The target was a DUF2147 domain-containing protein from Burkholderiaceae.

Target sequence: MKVWQKLGLIAAGLTVSAVAMADPTGTWRTIDDKTGQAKSLVRITNEGGKYVGRIADVLNGPNVCDVCEGEFHGKNLIGQTILWGVTSEGDNEYGGGRIQDPKNGNTYSVNLKDNGSSMVVRGYKGISALGRNQTWQRVR

Starting binder sequence: SMSAEAIALQMMNIVKDHDFEADGTEDELMEAIRRYLEEQGVENPEAVQREFRKLLRENGYFPDEAQQ

Structure prediction before any mutation:
Amino acid sequence: MKVWQKLGLIAAGLTVSAVAMADPTGTWRTIDDKTGQAKSLVRITNEGGKYVGRIADVLNGPNVCDVCEGEFHGKNLIGQTILWGVTSEGDNEYGGGRIQDPKNGNTYSVNLKDNGSSMVVRGYKGISALGRNQTWQRVR
Amino acid sequence: SMSAEAIALQMMNIVKDHDFEADGTEDELMEAIRRYLEEQGVENPEAVQREFRKLLRENGYFPDEAQQ
């Protein structure tokens, strides 16, 4: 994105900030919980106190997903937001947000438990006690 | 209107369709389910809870001693 920008839109003090590297921020390798194979890289950023995750790379197939169902059918997955609205719930836990499975288009409520080099990502519908866990690996 | 059994079957279908797993003890899950059903305005949440517990057990949930 090489947007034309006036000089005033270049905030040199915001180009690299270690403060923006709060926990779960960073780049994460997502793992298919049934096969153990890496699926994608997801970059999580803290945007105004809420965590947002975008697909940075697709590791198990083409970037344009013709096999996806729903809204991502035939779409380039790179840059798509699949995690949003997540806030800290204390300790190493995060919640209150959503995660979307690009293959089937389903969205779920999400809880994150950040263990440092790995993170448990739990998707659920309505009741967090009934959900599905995946373990993501921090790449950085 | 849907019976408690029909609602519980719908809930069980969601669990199966998304490969959901139970977290915590059986009693903790049942309490969470009851609260959810009440929040959704289900007419007879206790009956739905009972039917859903039965379906979970029939489908292999809580097979070990952890729920004791």
């Amino acid at each position: 994105m090489k947007v034309w920008q006036k000089l005033g839109l270049i905030a040199a003090g915001l180009t690299v900030s270690a403060v923006a590297m709060a926990d779960p921020t960073g780049t994460w390798r997502t793992i298919d919980d049934k096969t153990g194979q890496a699926k994608s890289l997801v970059r999580i950023t803290n945007e105004g106190g809420k965590y947002v995750g975008r697909i940075a790379d697709v590791l198990n197939g083409p970037n344009v997903c013709d096999v996806c169902e729903g809204e991502f059918h035939g779409k380039n997955l790179i840059g798509q937001t699949i995690l949003w609205g997540v806030t800290s719930e204390g300790d190493n836990e995060y919640g209150g947000g959503r995660i979307q499975d690009p293959k089937n288009g389903n969205t779920y409520s999400v809880n994150l438990k950040d263990n440092g080099s790995s993170m448990v990502v739990r998707g659920y519908k309505g009741i967090s006690a009934l959900g599905r866990n995946q373990t993501w690996q921090r790449v950085r | 209107s849907m019976s408690a059994e029909a609602i519980a079957l719908q809930m069980m279908n969601i669990v199966k369709d998304h490969d959901f797993e139970a977290d915590g003890t059986e009693d903790e899950l049942m309490e969470a389910i009851r609260r959810y059903l009440e929040e959704q305005g289900v007419e007879n949440p206790e009956a739905v809870q009972r039917e859903f517990r039965k379906l979970l057990r029939e489908n292999g949930y809580f097979p070990d001693e952890a729920q004791q």

Every structure and binding outcome described here was predicted computationally, and none was measured.

Modeling suggested that, with isoleucine in place of Phe20 and glutamine in place of Glu21, the binder lost much of its affinity. Its Phe20 had rested against the target's Tyr108, Tyr124, Lys125, Leu130 and Gly131, while Glu21 made backbone hydrogen bonds to Arg122 and Gly131 and a salt bridge to Arg132. Losing either the ring or the charge could have mattered, but no reliable bound structure emerged.

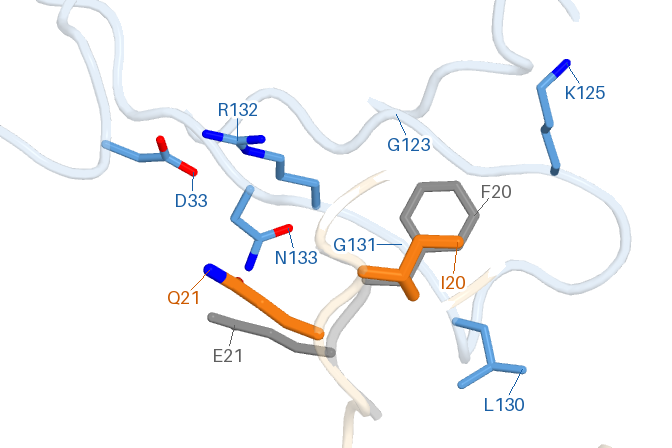
Isoleucine and glutamine at binder positions 20 and 21 near target Lys125, Leu130 and Arg132, with old side chains gray, new ones orange and target residues blue. These views use one predicted model apiece and draw its polar contacts as dashes; the text follows the consensus of the predictions, so the two can differ.

As far as predicted binding went, valine in place of Ile14 with asparagine in place of His18 was beneficial, and this variant became the parent sequence. Both lay in the binder's first helix. Valine still touched the target's Lys125, and asparagine kept the hydrogen bond to Tyr108 while giving up Asn106 and Lys125. Binder Phe20 also gained contact with target Arg132, so the smaller side chains may have let the neighboring loop settle better.

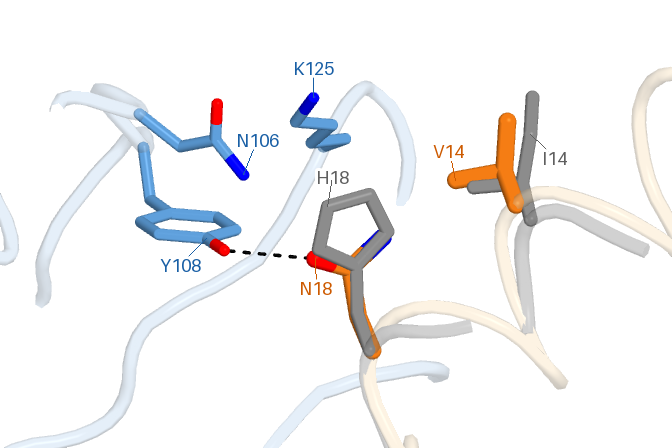
Valine and asparagine at binder positions 14 and 18, with target Asn106, Tyr108 and Lys125.

With serine in place of Asp19 and leucine in place of Phe52, predicted binding worsened sharply. The binder's aspartate had formed a salt bridge with target Lys34, which neutral serine could not, and its Phe52 had leaned on target Leu130. The variant could not be placed with confidence, and the two effects were inseparable.

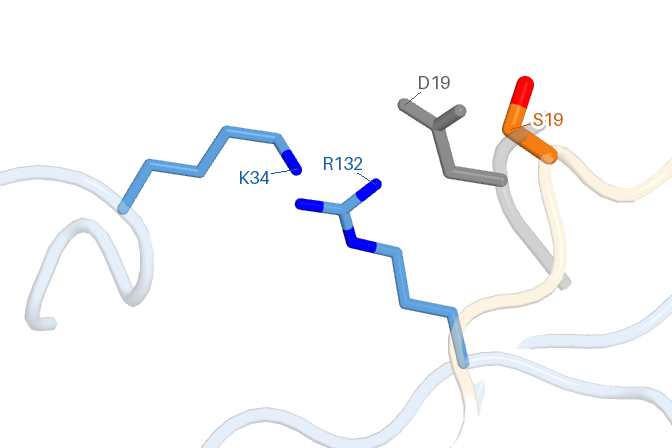
Serine at binder position 19, with target Lys34 and Arg132.

The variant with lysine in place of Asp23 was compared with the parent sequence, and its modeled binding was judged better, so it was carried forward. This loop position kept its backbone hydrogen bond to target Ala129 and added packing against Arg122. Lysine's long carbon chain perhaps supplied enough contact to offset bringing two positive charges together.

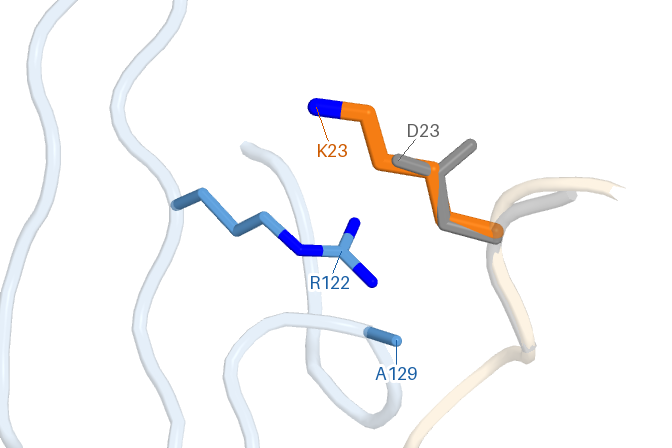
Lysine at binder position 23, with target Arg122 and Ala129.

With leucine in place of Lys23 and threonine in place of Ile33, the predicted interaction suffered badly, and no dependable arrangement was found. The binder lost the lysine that lay against target Arg122 and Ala129. Its Ile33, in the second helix, had only grazed target Ile127, though a more polar residue there might also have unsettled the binder's fold.

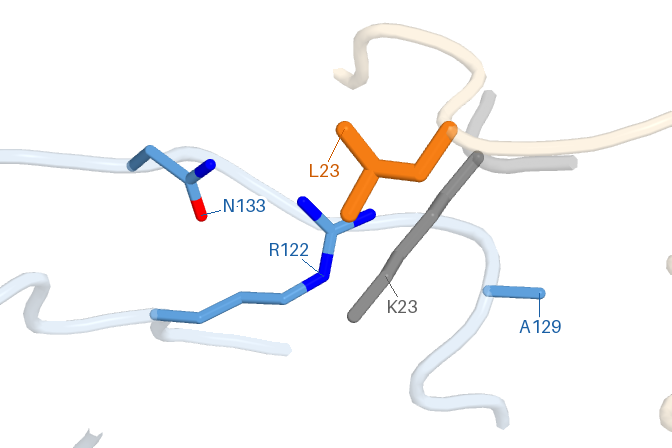
Leucine at binder position 23, laid onto the earlier pose, with target Arg122, Ala129 and Asn133.

Modeling suggested that leucine in place of Phe20, on its own, cost the binder a great deal of affinity. Leucine still reached the target's Lys125, Leu130 and Gly131, but no longer Tyr108, Tyr124 or Arg132. Hydrophobicity alone was apparently insufficient where a broad, flat ring had spanned the site.

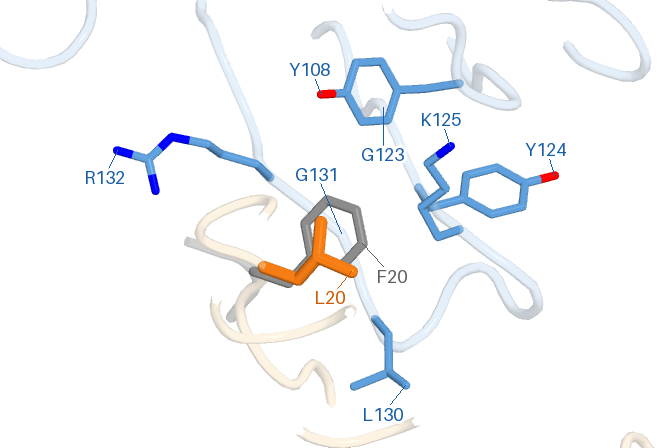
Leucine at binder position 20, with target Tyr108, Tyr124, Lys125, Leu130 and Arg132.

For predicted binding, glutamate in place of Asp19 with methionine in place of Ala32 was detrimental. Glutamate preserved the salt bridges that the parent sequence made to target Lys34 and Arg132. Methionine, in the binder's second helix, pressed on target Ile127 and Ala129, which alanine had only brushed. These contacts did not explain the decline.

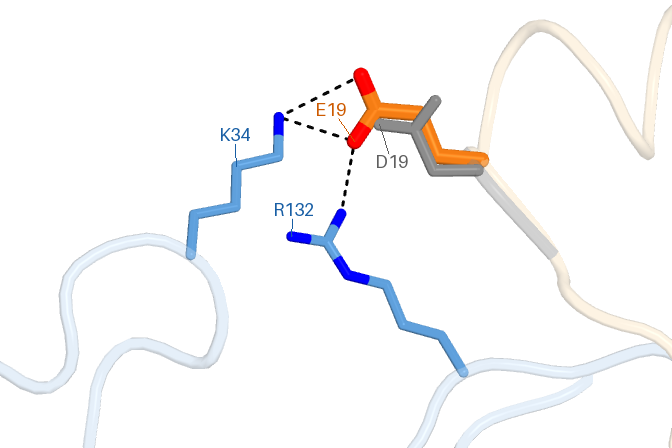
Glutamate at binder position 19, with target Lys34 and Arg132.

With methionine in place of Phe52, predicted binding held about level, and the parent sequence was kept. This residue in the binder's third helix no longer touched target Leu130 consistently, so that contact seemed to contribute little.

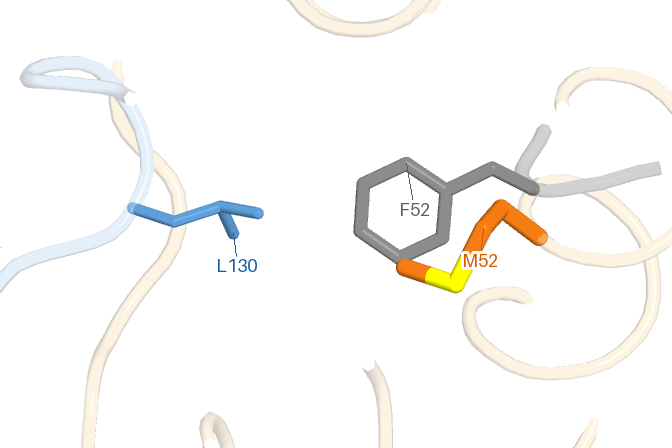
Methionine at binder position 52, with target Leu130.

The variant carrying only methionine in place of Ala32 was set against the parent sequence, and its modeled binding was judged far worse. Methionine again met target Ile127 and Ala129, and binder Val15 picked up Leu130, yet the added contact did not help. The bulk may have kept the helix from seating well, making methionine the likely culprit in the earlier pairing too.

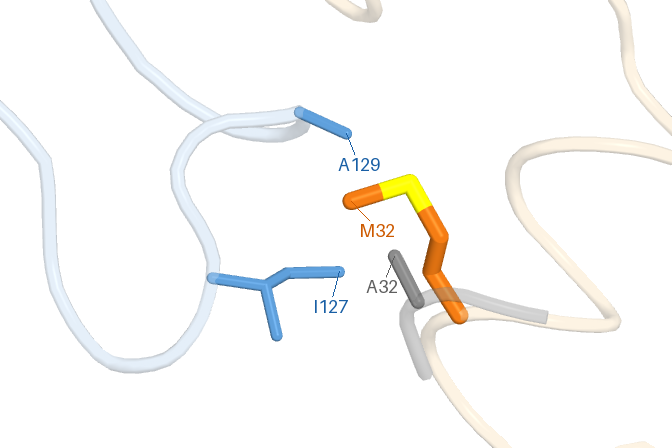
Methionine at binder position 32, with target Ile127 and Ala129.

With tryptophan in place of Glu21, the computed interaction suffered severely, leaving no credible bound structure. Binder Glu21 had held target Arg122 and Gly131 through backbone hydrogen bonds. Such bonds depend on loop shape, which a bulky ring could have disturbed, and the replacement also removed a negative charge near the target's arginines.

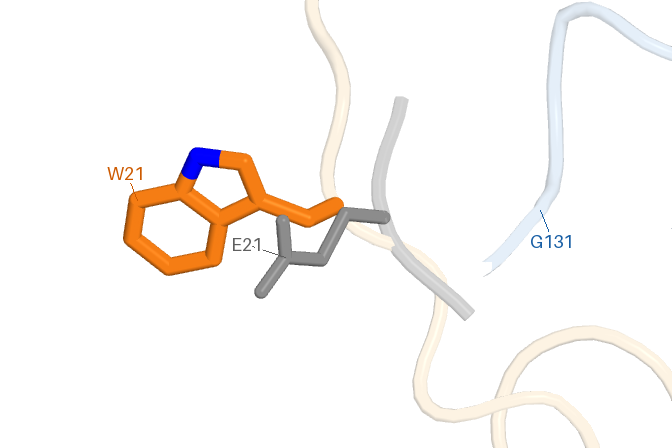
Tryptophan at binder position 21, laid onto the earlier pose, with target Gly131.

Modeling suggested that, with isoleucine in place of Val14 and alanine in place of Phe20, the binder lost considerable affinity. Isoleucine touched target Lys125 just as valine had, but alanine retained only Leu130 and Gly131. Binder Asp19 gained a backbone hydrogen bond to target Arg132, apparently little compensation for the missing ring.

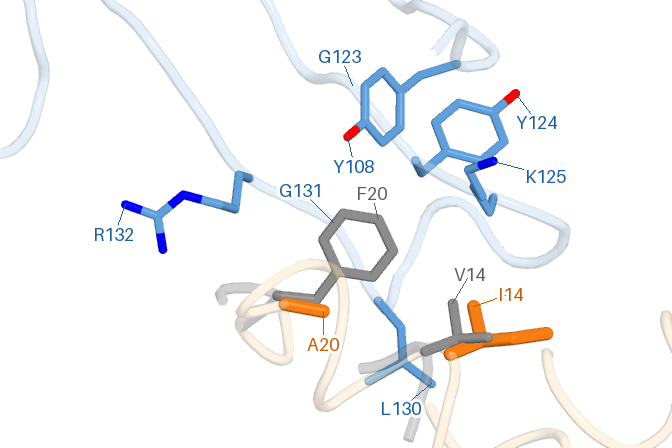
Isoleucine and alanine at binder positions 14 and 20, with target Tyr108, Tyr124, Lys125, Leu130 and Gly131.

Where predicted binding was concerned, tryptophan in place of Phe20 with phenylalanine in place of Ile33 was highly detrimental, and the docking became uncertain. Tryptophan may have been too large for the site between target Tyr108 and Leu130, or the new ring at binder position 33 may have crowded the region beside target Ile127.

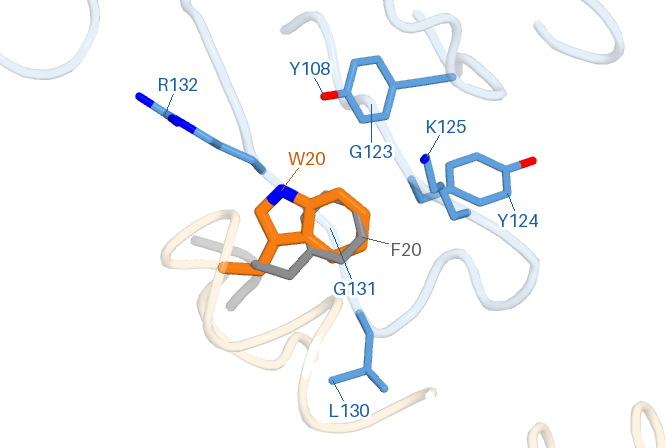
Tryptophan at binder position 20, laid onto the earlier pose, with target Tyr108, Tyr124, Lys125 and Leu130.

With glutamine in place of Glu21 and phenylalanine in place of Lys23, predicted binding worsened. The binder shifted, trading these positions' backbone bonds to target Arg122, Gly131 and Ala129 for a glutamine hydrogen bond to Arg132 and phenylalanine packing on Asn133. Binder Asn18 also let go of target Tyr108, and Val14 moved from Lys125 to Ile127 and Leu130. The new contacts seemed a poor exchange.

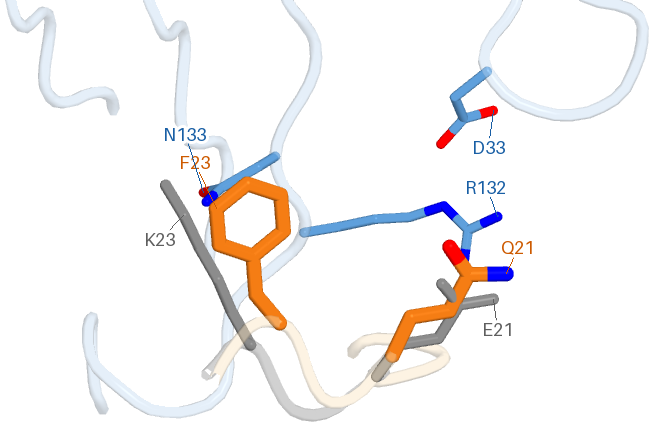
Glutamine and phenylalanine at binder positions 21 and 23, with the old binder laid onto the new pose, near target Asp33, Arg132 and Asn133.

The variant with glutamine in place of Asp19 and lysine in place of Tyr36 was weighed against the parent sequence, and its modeled binding was judged much worse, with no trustworthy placement. Glutamine lacked the charge to pair with target Lys34 and Arg132, while lysine removed the binder ring that had covered target Gly126 and Ile127. Either loss could have been responsible.

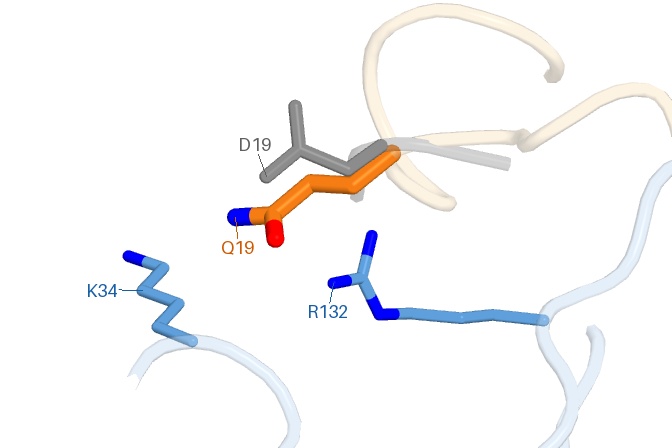
Glutamine at binder position 19, with target Lys34 and Arg132.

With glutamate in place of Asp19 and valine in place of Leu29, the predicted interaction benefited, and this became the parent sequence. Glutamate kept both salt bridges to target Lys34 and Arg132, valine still packed against Ala129 and Leu130, and binder Ile33 now reached Leu130 too. The shorter valine may have let the second helix sit closer, although this step could not assign the gain to either replacement.

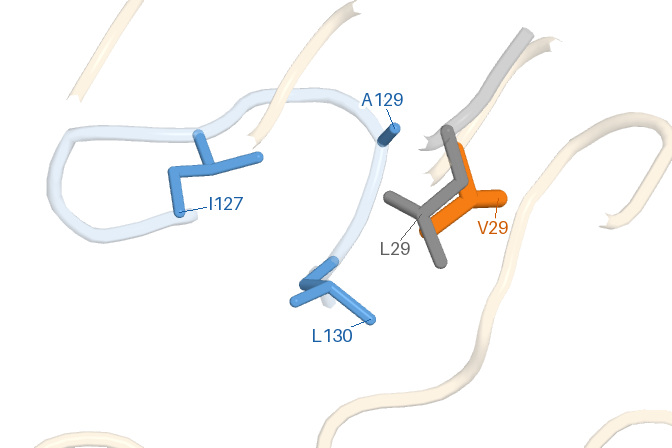
Valine at binder position 29, with target Ile127, Ala129 and Leu130.

Modeling suggested that, with aspartate in place of Ile33, the binder lost affinity. Isoleucine had nestled against target Ile127 and Leu130, whereas aspartate made only glancing contact with Ile127. A short, charged side chain was presumably a poor partner for this oily patch.

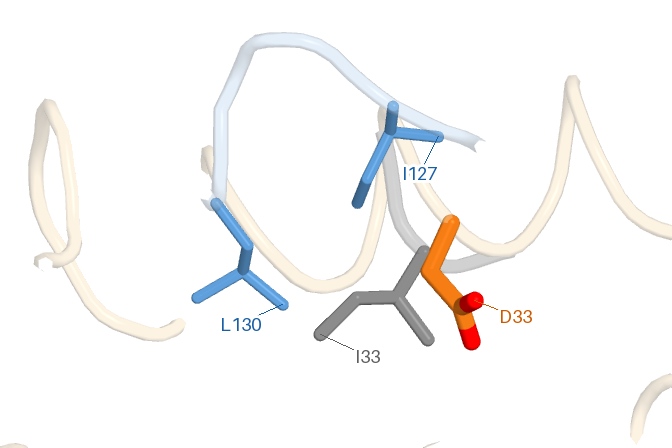
Aspartate at binder position 33, with target Ile127 and Leu130.

In terms of predicted binding, isoleucine in place of Glu19 with phenylalanine in place of Glu21 was very detrimental, and no convincing complex formed. The binder's loop lost two negative charges, including the partner of target Lys34 and Arg132. Hydrophobic side chains probably suited this positively charged surface poorly.

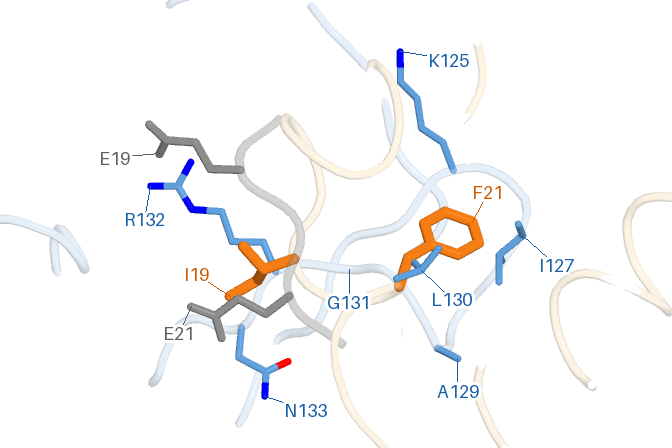
Isoleucine and phenylalanine at binder positions 19 and 21, laid onto the earlier pose, near target Lys125, Gly131 and Arg132.

With tyrosine in place of Phe20 and proline in place of Ala22, predicted binding worsened greatly, and the binder's position was unresolved. Its Ala22 had only skimmed target Arg122, Ala129 and Leu130, but proline could have distorted the loop between the hydrogen-bonding residues 21 and 23. Alternatively, tyrosine's hydroxyl may not have fitted phenylalanine's site.

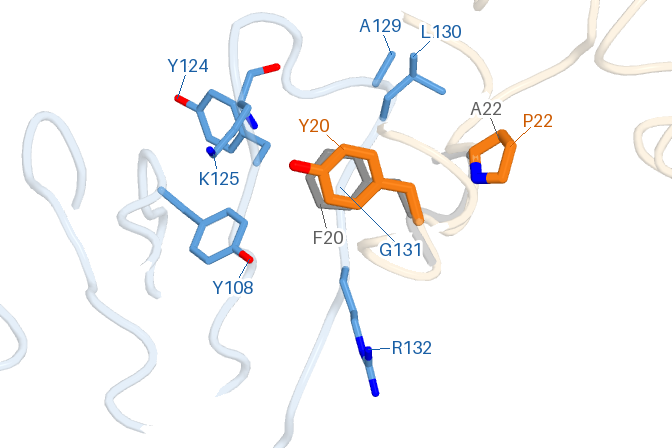
Tyrosine and proline at binder positions 20 and 22, with target Tyr108, Tyr124, Ala129, Leu130 and Arg132.

The best design therefore carried Val14, Asn18, Glu19, Lys23 and Val29. It was predicted to bind far better than the starting binder, with a confidently modeled interface.

Final binder sequence: SMSAEAIALQMMNVVKDNEFEAKGTEDEVMEAIRRYLEEQGVENPEAVQREFRKLLRENGYFPDEAQQ

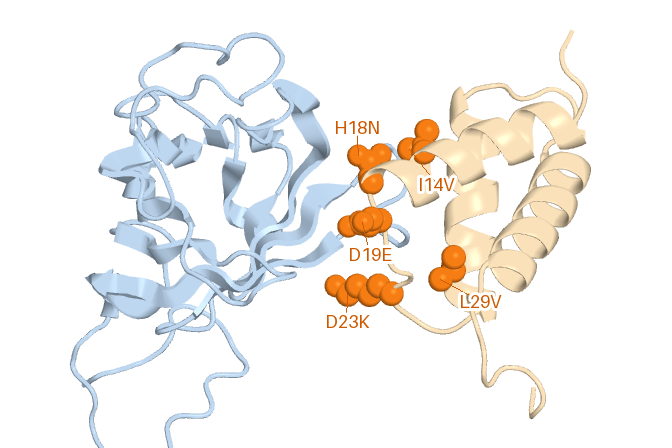
The final complex, with the target pale blue, the binder pale orange and side chains that differ from the start as orange spheres.

The predictions favored a binder built around one loop. Phenylalanine at position 20 spanned the target's Tyr108, Tyr124, Lys125, Leu130, Gly131 and Arg132, and every variant lacking it fared far worse, though only leucine was tested alone. An acidic residue at 19 suited target Lys34 and Arg132. Glutamate at 21 and lysine at 23 held target Arg122, Gly131 and Ala129 through backbone bonds, and variants with large hydrophobic residues at either position did poorly.

Around that loop, the predictions favored compact binder residues: Val14 against target Lys125, Asn18 hydrogen bonded to Tyr108, and Val29 and Ile33 on the nonpolar patch of Ile127, Ala129 and Leu130. Binder Tyr36 covered target Gly126 and Ile127, while position 52 tolerated methionine. The predictions argued against shrinking the ring at 20, adding bulk at 32 or 21, and placing a negative charge at 33.